The target is a MarR family transcriptional regulator from Aerococcus.

Target sequence: MEFVKDHLSTLLFQVATLEKSYIDKQVKKANLNIIQAKSLYYIHLHPQLIQKELAEYLDKPHATTSNIVTSLENKGYLYRKQISGNEQKKYLFLTPQGEKLAKEIQFIFDQLEEIVTNNLSLNEKKKSKNYSNVFTIIYKNKNKKGVAYVKNIKTHPHTLNLA

Starting minibinder: DEDRISEEEFLEIIDRFLERAGFPLDSPAADFFRERALAAYRAAGGNAVEAVRALLRGHVRAFRDSWLGTGPPETRRFFEEFAAALRRS

Folding the sequences together gives this model.
Amino acid sequence: MEFVKDHLSTLLFQVATLEKSYIDKQVKKANLNIIQAKSLYYIHLHPQLIQKELAEYLDKPHATTSNIVTSLENKGYLYRKQISGNEQKKYLFLTPQGEKLAKEIQFIFDQLEEIVTNNLSLNEKKKSKNYSNVFTIIYKNKNKKGVAYVKNIKTHPHTLNLA
Amino acid sequence: DEDRISEEEFLEIIDRFLERAGFPLDSPAADFFRERALAAYRAAGGNAVEAVRALLRGHVRAFRDSWLGTGPPETRRFFEEFAAALRRS
């Protein structure tokens, strides 16, 4: 039981420390700061968002939000439209490039959840090897673009037998 | 069940994590994380592997919500304190 307790506590620490580093790296690859990445992803999640609503979400002044929107617009990730006959409301829309990037951000979070869920299978009887591999999988995914799951080649010979 | 443990044994796992992460064990952040961990333990029926799986899944989801700024304020505060602790280590 002491070995299992130590291993599980170490696994908690490894996953928790890697998730922030992983998301920060992917955002940096897109030449975005965190606020820009949050803005892009929030627009993806909220169709028909107007600039005022983005400012409320970010808890930023209108001028600061306008600068964020202009920066993303200059990078080709979004555009603004006014609806004819309205109160000068500016709606925010993602370009195809912006949608692709928002989906990559979503994929990062989905991938982290799947790695944690799938690599702690109840059917894996060599628990020390399996738990160590969560760190390896997250680390290897950190080094690849658009990565699917990395197979545990050297420490999961029984994976072929459990399938 | 070979992975069944007591609540006290499960909290030992959590306290080892908190110490390694740099949280004082008598801190509000440690108390917050323990409450989340006990919820996962109870949902897992005392199975340690399932409890850790549930806790890690919830932690990843809470991290996403905190990153977006849409989760509960206590969750956002926890991740801010966690990030600060990592910078000191």
């Amino acid at each position: 039981m002491e070995f299992v307790k130590d291993h599980l506590s170490t696994l908690l620490f490894q996953v928790a420390t890697l998730e922030k580093s992983y998301i920060d790296k992917q955002v940096k690859k897109a030449n975005l700061n965190i606020i820009q990445a949050k803005s892009l992803y929030y627009i993806h999640l909220h169709p028909q968002l107007i600039q005022k609503e983005l400012a409320e979400y970010l808890d930023k002044p209108h001028a600061t939000t306008s600068n964020i929107v202009t920066s993303l617009e200059n990078k080709g990730y979004l555009y603004r439209k006014q609806i004819s006959g309205n109160e000068q409301k500016k709606y925010l829309f993602l370009t195809p490039q912006g949608e692709k990037l928002a989906k990559e951000i979503q994929f990062i979070f989905d991938q982290l959840e799947e790695i944690v869920t799938n690599n702690l299978s109840l059917n894996e009887k060599k628990k020390s090897k399996n738990y160590s591999n969560v760190f390896t999988i997250i680390y290897k995914n950190k080094n690849k673009k658009g990565v699917a799951y990395v197979k545990n080649i050297k420490t999961h010979p029984h994976t072929l037998n459990l399938a | 069940d070979e992975d069944r443990i007591s609540e006290e044994e499960f909290l030992e796992i959590i306290d080892r994590f908190l110490e390694r992460a740099g949280f004082p064990l008598d801190s509000p952040a440690a108390d917050f994380f323990r409450e989340r961990a006990l919820a996962a333990y109870r949902a897992a029926g005392g199975n340690a592997v399932e409890a850790v799986r549930a806790l890690l899944r919830g932690h990843v989801r809470a991290f996403r919500d905190s990153w977006l700024g849409t989760g509960p304020p206590e969750t956002r505060r926890f991740f801010e304190e966690f990030a600060a602790a990592l910078r000191r280590s």

Every structure and every effect on binding described here is predicted by computer, not measured.

## Variant 1: E9D, L56I, V60A

Problem: In the starting binder, the first parent, Glu9 on helix 1 touches target Lys5. On helix 3, Leu56 meets target Leu11, Leu12, Val15 and Val116, while Val60 meets Leu112, Glu113 and Val116. What do E9D, L56I and V60A do together?

Solution: The variant comes out ahead in the prediction and becomes the parent. The binder shifts: Asp9 forms a salt bridge with target Lys5, Ile56 contacts Leu11, Val15 and Leu120, and Ala60 only grazes Glu19. Charge pairing or the new seating may help, but no single mutation can be credited.

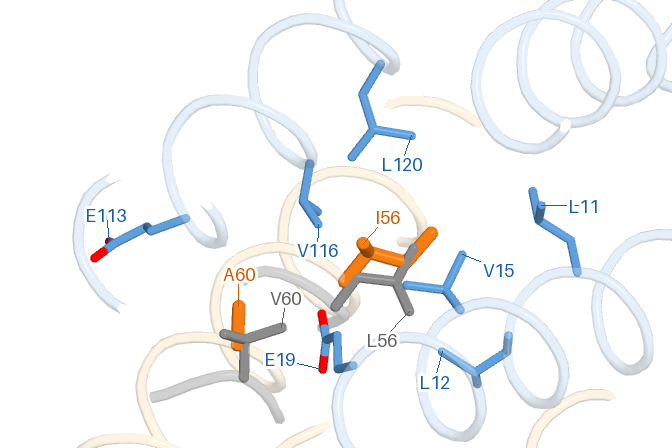
L56I and V60A, with old side chains gray, new ones orange, and target residues including Leu11, Val15 and Glu113 blue. Dashes in these pictures mark polar contacts in a single prediction; the description keeps to bonds found in a majority of the models.

## Variant 2: F82Y

Problem: Binder Phe82, on helix 4, rests against target Ala16. How does adding a hydroxyl through F82Y fare?

Solution: It is computed to be unfavorable, so Phe82 stays. Tyr82 keeps the contact and hydrogen-bonds to target Glu19, but binder His59 loses target Ala16 and binder Phe63 loses target Lys20. The new bond may not repay the rearranged packing.

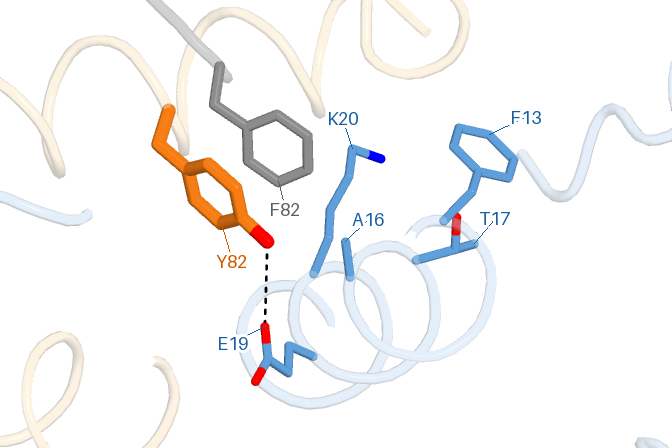
F82Y beside target Ala16, Glu19 and Lys20.

## Variant 3: F17D

Problem: On binder helix 1, Phe17 lies against target Leu12, Phe13 and Ala16. What follows from F17D?

Solution: The variant falls far behind in the prediction and is dropped. No reliable bound arrangement emerges, plausibly because a short, charged side chain cannot replace a ring on this nonpolar patch.

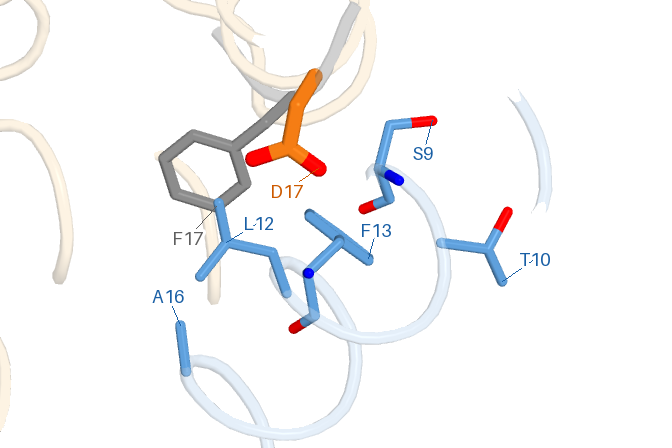
F17D laid onto the parent's pose, with target Leu12, Phe13 and Ala16.

## Variant 4: R53E

Problem: Arg53, on binder helix 3, touches target Leu120. What happens when R53E reverses its charge?

Solution: The mutation is computed to be favorable and is carried forward. Glu53 lies against target Lys127, whose positive charge probably suits an acid better. Elsewhere, binder Trp67 and Arg76 gain contacts with target Tyr41 and Leu58, respectively.

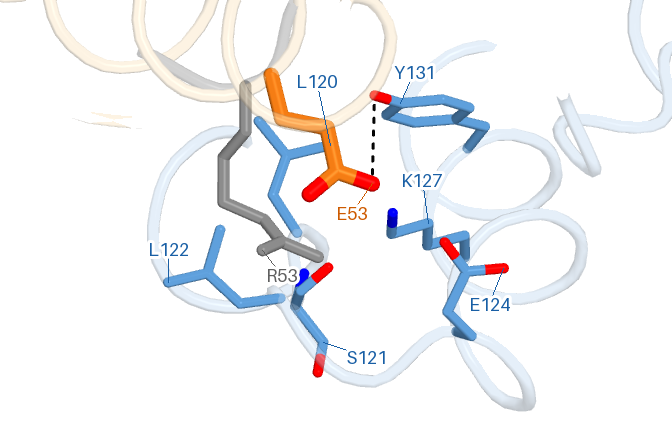
R53E near target Leu120 and Lys127.

## Variant 5: F17M

Problem: F17M keeps binder position 17 nonpolar where the ring meets target Leu12, Phe13 and Ala16. How does methionine compare?

Solution: It comes out far behind in the prediction, and Phe17 remains. The binder cannot be placed with confidence, which suggests that the patch needs the ring's broad, rigid shape as well as its hydrophobicity.

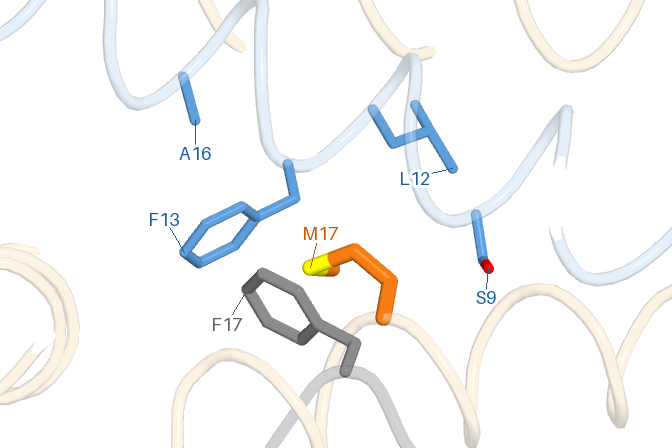
F17M with target Leu12, Phe13 and Ala16.

## Variant 6: R20K

Problem: Binder Arg20, on helix 1, hydrogen-bonds to target Thr10 and leans on Phe13. What does R20K change?

Solution: The prediction is about level, and the parent stands. Binder Lys20 lies along target Ser9, Thr10 and Phe13 without the hydrogen bond. Either long, positive side chain appears to serve.

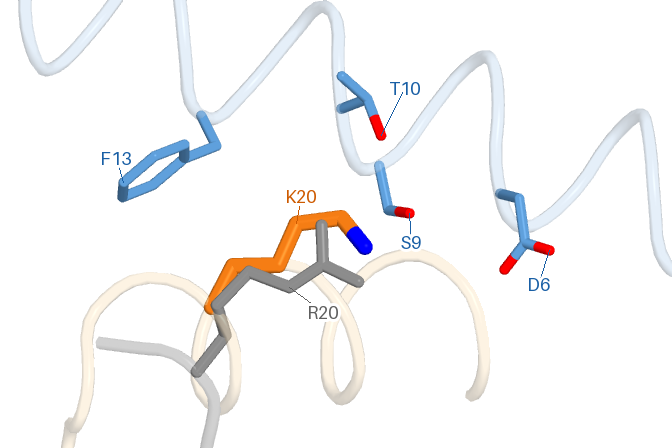
R20K beside target Ser9, Thr10 and Phe13.

## Variant 7: R20K, H59Q, E80R

Problem: Binder Arg20 meets target Thr10 and Phe13, His59 on helix 3 touches target Ala16, and Glu80 on helix 4 grazes target Lys38. How do R20K, H59Q and E80R fare together?

Solution: The computed result is essentially unchanged, and none is kept. Binder Lys20 adds a salt bridge to target Asp6, while Gln59 and Arg80 find no lasting partner. The effects may be small, or may cancel.

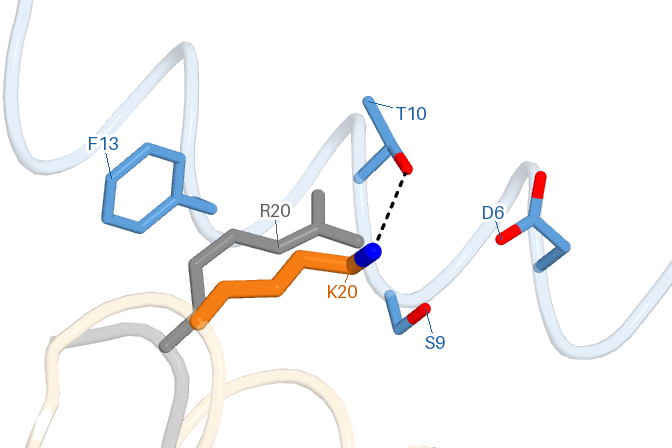
R20K with target Asp6, Thr10 and Phe13.

## Variant 8: L68S

Problem: Leu68, at the end of binder helix 3, sits against target Tyr41 and Leu45. What comes of making it small and polar with L68S?

Solution: This variant comes out far ahead in the prediction and becomes the parent. Ser68 gives up that packing and makes a backbone hydrogen bond to target His46, while binder Arg64 gains one to the backbone of target Phe109. Removing bulk may let the helix settle better.

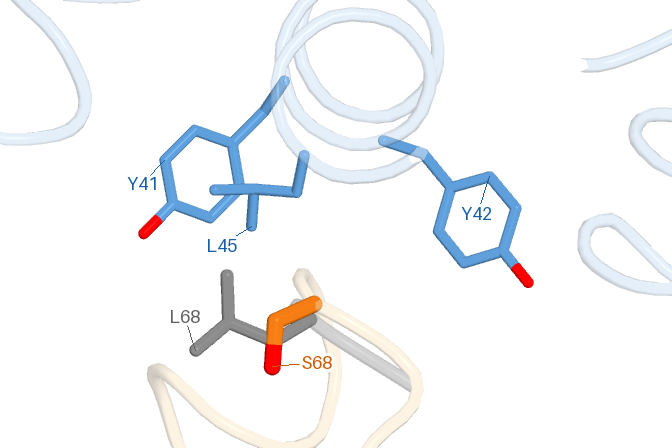
L68S near target Tyr41, Tyr42 and Leu45.

## Variant 9: S68I

Problem: Binder Ser68 now has its backbone bond to target His46. What does a branched, nonpolar side chain do in S68I?

Solution: The mutation is computed to be strongly unfavorable, so Ser68 stays. Ile68 touches target Tyr41 and Leu45, as leucine did, and binder Arg64 loses its bond to target Phe109. Both larger residues trail serine, suggesting that packing here costs a better fit elsewhere.

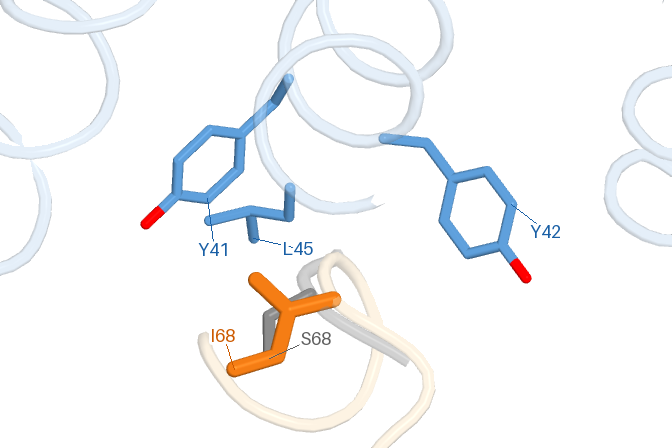
S68I near target Tyr41, Tyr42 and Leu45.

## Variant 10: R16H, R20I, V52I, W67V

Problem: On binder helix 1, Arg16 pairs with target Glu2 and Arg20 bonds to Thr10. On helix 3, Val52 touches target Leu8, and Trp67 nestles among target Ile23, Ile34, Ala37, Lys38, Tyr41, Ile105 and Phe109. What do R16H, R20I, V52I and W67V produce?

Solution: The combination lands far behind in the prediction and is discarded. It yields no dependable complex. Valine probably leaves much of the tryptophan's pocket empty, although losing the arginines could also matter.

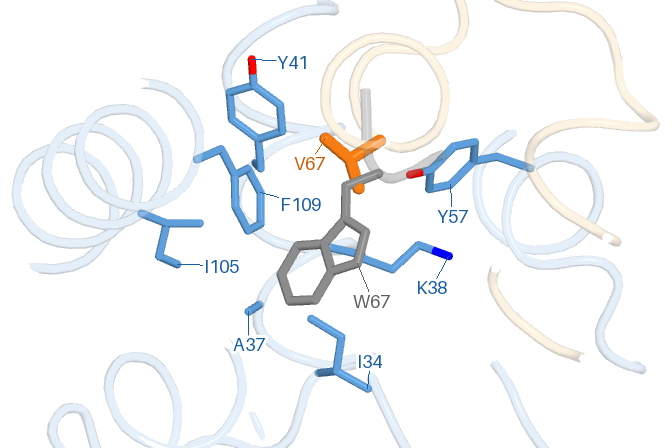
W67V among target Ile34, Tyr41, Ile105 and Phe109.

## Variant 11: A48M

Problem: Ala48, on binder helix 3, just brushes target Leu8. What does lengthening it through A48M do?

Solution: The prediction hardly moves, and Ala48 is retained. Met48 reaches target Val4 and Leu8, but contacts elsewhere with target Met1, Thr17 and Glu113 are lost, perhaps offsetting the gain.

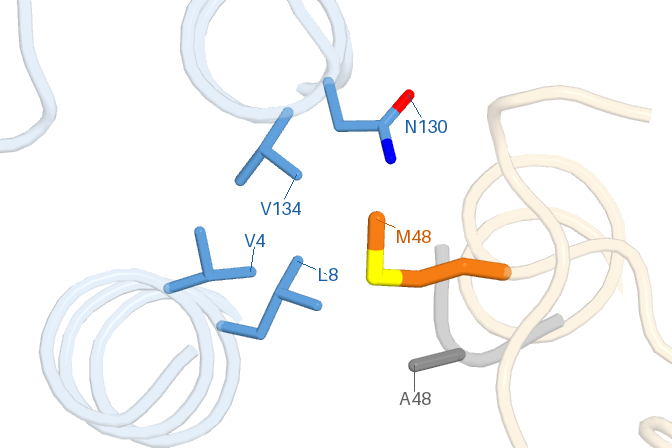
A48M beside target Val4 and Leu8.

## Variant 12: F17L

Problem: Binder Phe17 still covers target Leu12, Phe13 and Ala16. How does the branched hydrocarbon of F17L compare?

Solution: It is computed to be highly unfavorable, and the parent is unchanged. Leu17 contacts target Leu12 and Phe13 but misses Ala16. Taken with aspartate and methionine, this points to a need for the aromatic ring's size and shape.

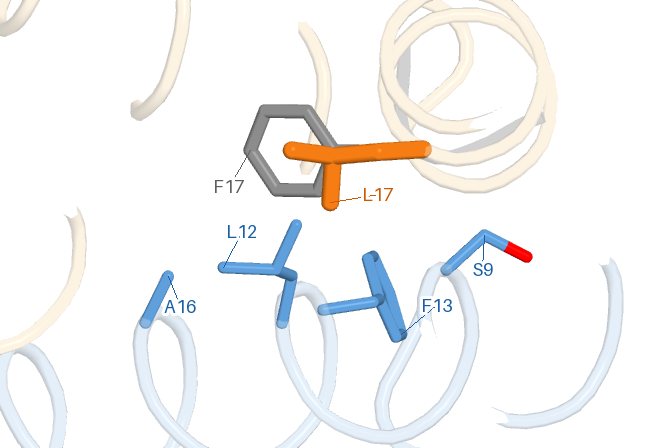
F17L with target Leu12, Phe13 and Ala16.

## Variant 13: F17M, R57M, W67F, F82H

Problem: Binder Phe17 lies on the patch around target Phe13, and Arg57 on helix 3 touches target Val116. Binder Trp67 fills the pocket by target Phe109, and Phe82 meets target Ala16 and Thr17. What results from F17M, R57M, W67F and F82H?

Solution: The prediction puts this variant far behind, and it is set aside. Its placement on the target is uncertain. F17M alone had a similar effect in an earlier parent and may suffice here, so the other mutations cannot be judged.

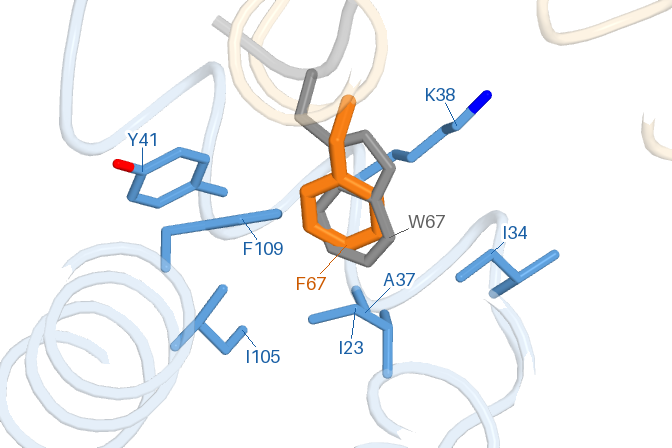
W67F among target Ile23, Tyr41, Ile105 and Phe109.

## Variant 14: D3N, R20K, A54S, F63I

Problem: Binder Asp3, in a loop, and Ala54, on helix 3, have no stable target partner. Arg20 meets target Thr10 and Phe13, while Phe63 on helix 3 spans target Glu19, Lys20, Ile23 and Phe109. How do D3N, R20K, A54S and F63I fare?

Solution: Together they come out ahead in the prediction, and all are kept. Asn3 grazes target Val147, Ser54 makes no steady contact, and Ile63 retains target Ile23 and Phe109. Binder Lys20 bonds to target Asp6 and Thr10, and binder Glu53 and Ile56 gain target Ile138. Since R20K alone was neutral earlier, the gain may involve F63I or the combination, but no variant separates these.

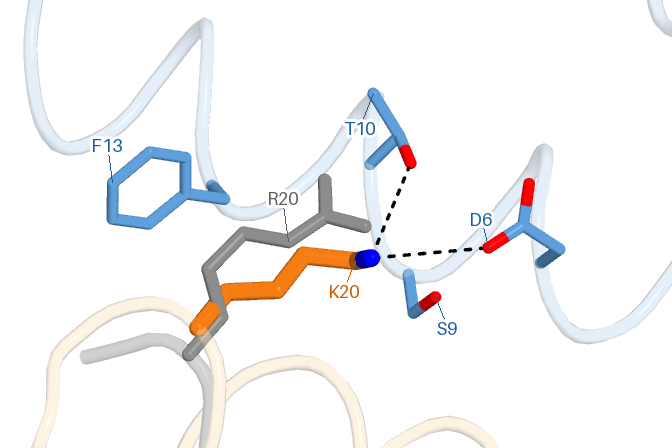
R20K with target Asp6, Ser9, Thr10 and Phe13.

## Variant 15: I56E, R61W, E80S, F82I

Problem: On binder helix 3, Ile56 contacts target Leu11, Val15 and Ile138, and Arg61 touches Glu113. On helix 4, Glu80 brushes target Lys38, and Phe82 meets Ala16 and Lys20. What do I56E, R61W, E80S and F82I do?

Solution: The set is computed to be very unfavorable and is not adopted. No trustworthy binding geometry is found. Placing a charge among nonpolar residues through I56E is a plausible cause, though the other mutations may contribute.

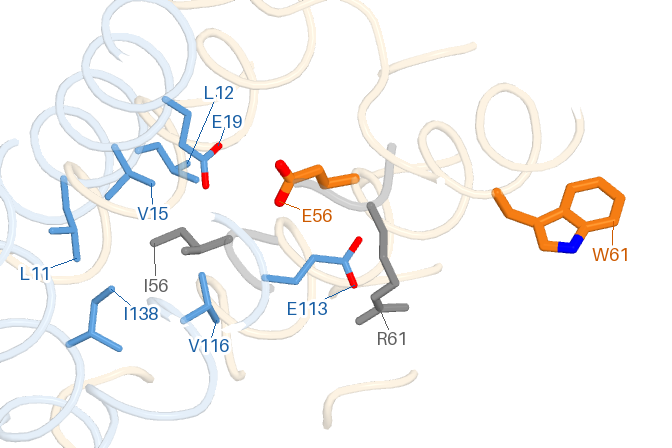
I56E and R61W with target Leu11, Val15, Glu113 and Ile138.

## What the predictions favor

The best design is variant 14, which comes out far ahead of the start in the prediction and has a confidently modelled interface. It carries D3N, E9D, R20K, R53E, A54S, L56I, V60A, F63I and L68S.

Final sequence: DENRISEEDFLEIIDRFLEKAGFPLDSPAADFFRERALAAYRAAGGNAVEAVESLIRGHARAIRDSWSGTGPPETRRFFEEFAAALRRS

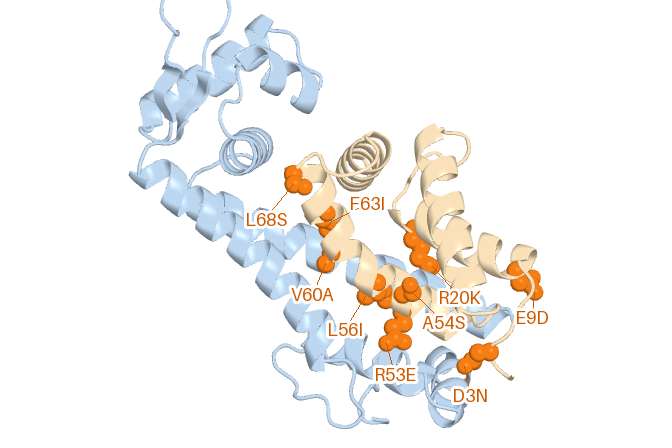
The final complex, with the target pale blue, the binder pale orange and the mutated side chains as orange spheres.

The predictions favor a nonpolar interface built around two aromatic binder residues. Phe17, over target Leu12, Phe13 and Ala16, has the firmest support. Trp67 fills the pocket lined by target Ile23, Tyr41, Ile105 and Phe109, although it is only ever mutated alongside other residues. Binder Val52, Leu55, Ile56, Ala60, Ile63, Phe82 and Leu86 extend the packing.

Around this core, the favored design matches charges. Binder Asp9 and Glu53 pair with target Lys5 and Lys142, binder Arg16 and Lys20 with target Glu2 and Asp6, and binder Arg64 with target Asp110 and Glu113. At binder position 20, arginine and lysine perform about equally when compared directly, while position 68 is predicted to do far better with a small serine.

The predictions argue against replacing binder Phe17 with a charged or aliphatic residue, against leucine or isoleucine at 68, and against tyrosine at 82. Less certainly, they also discourage shrinking Trp67 or burying a charge at 56.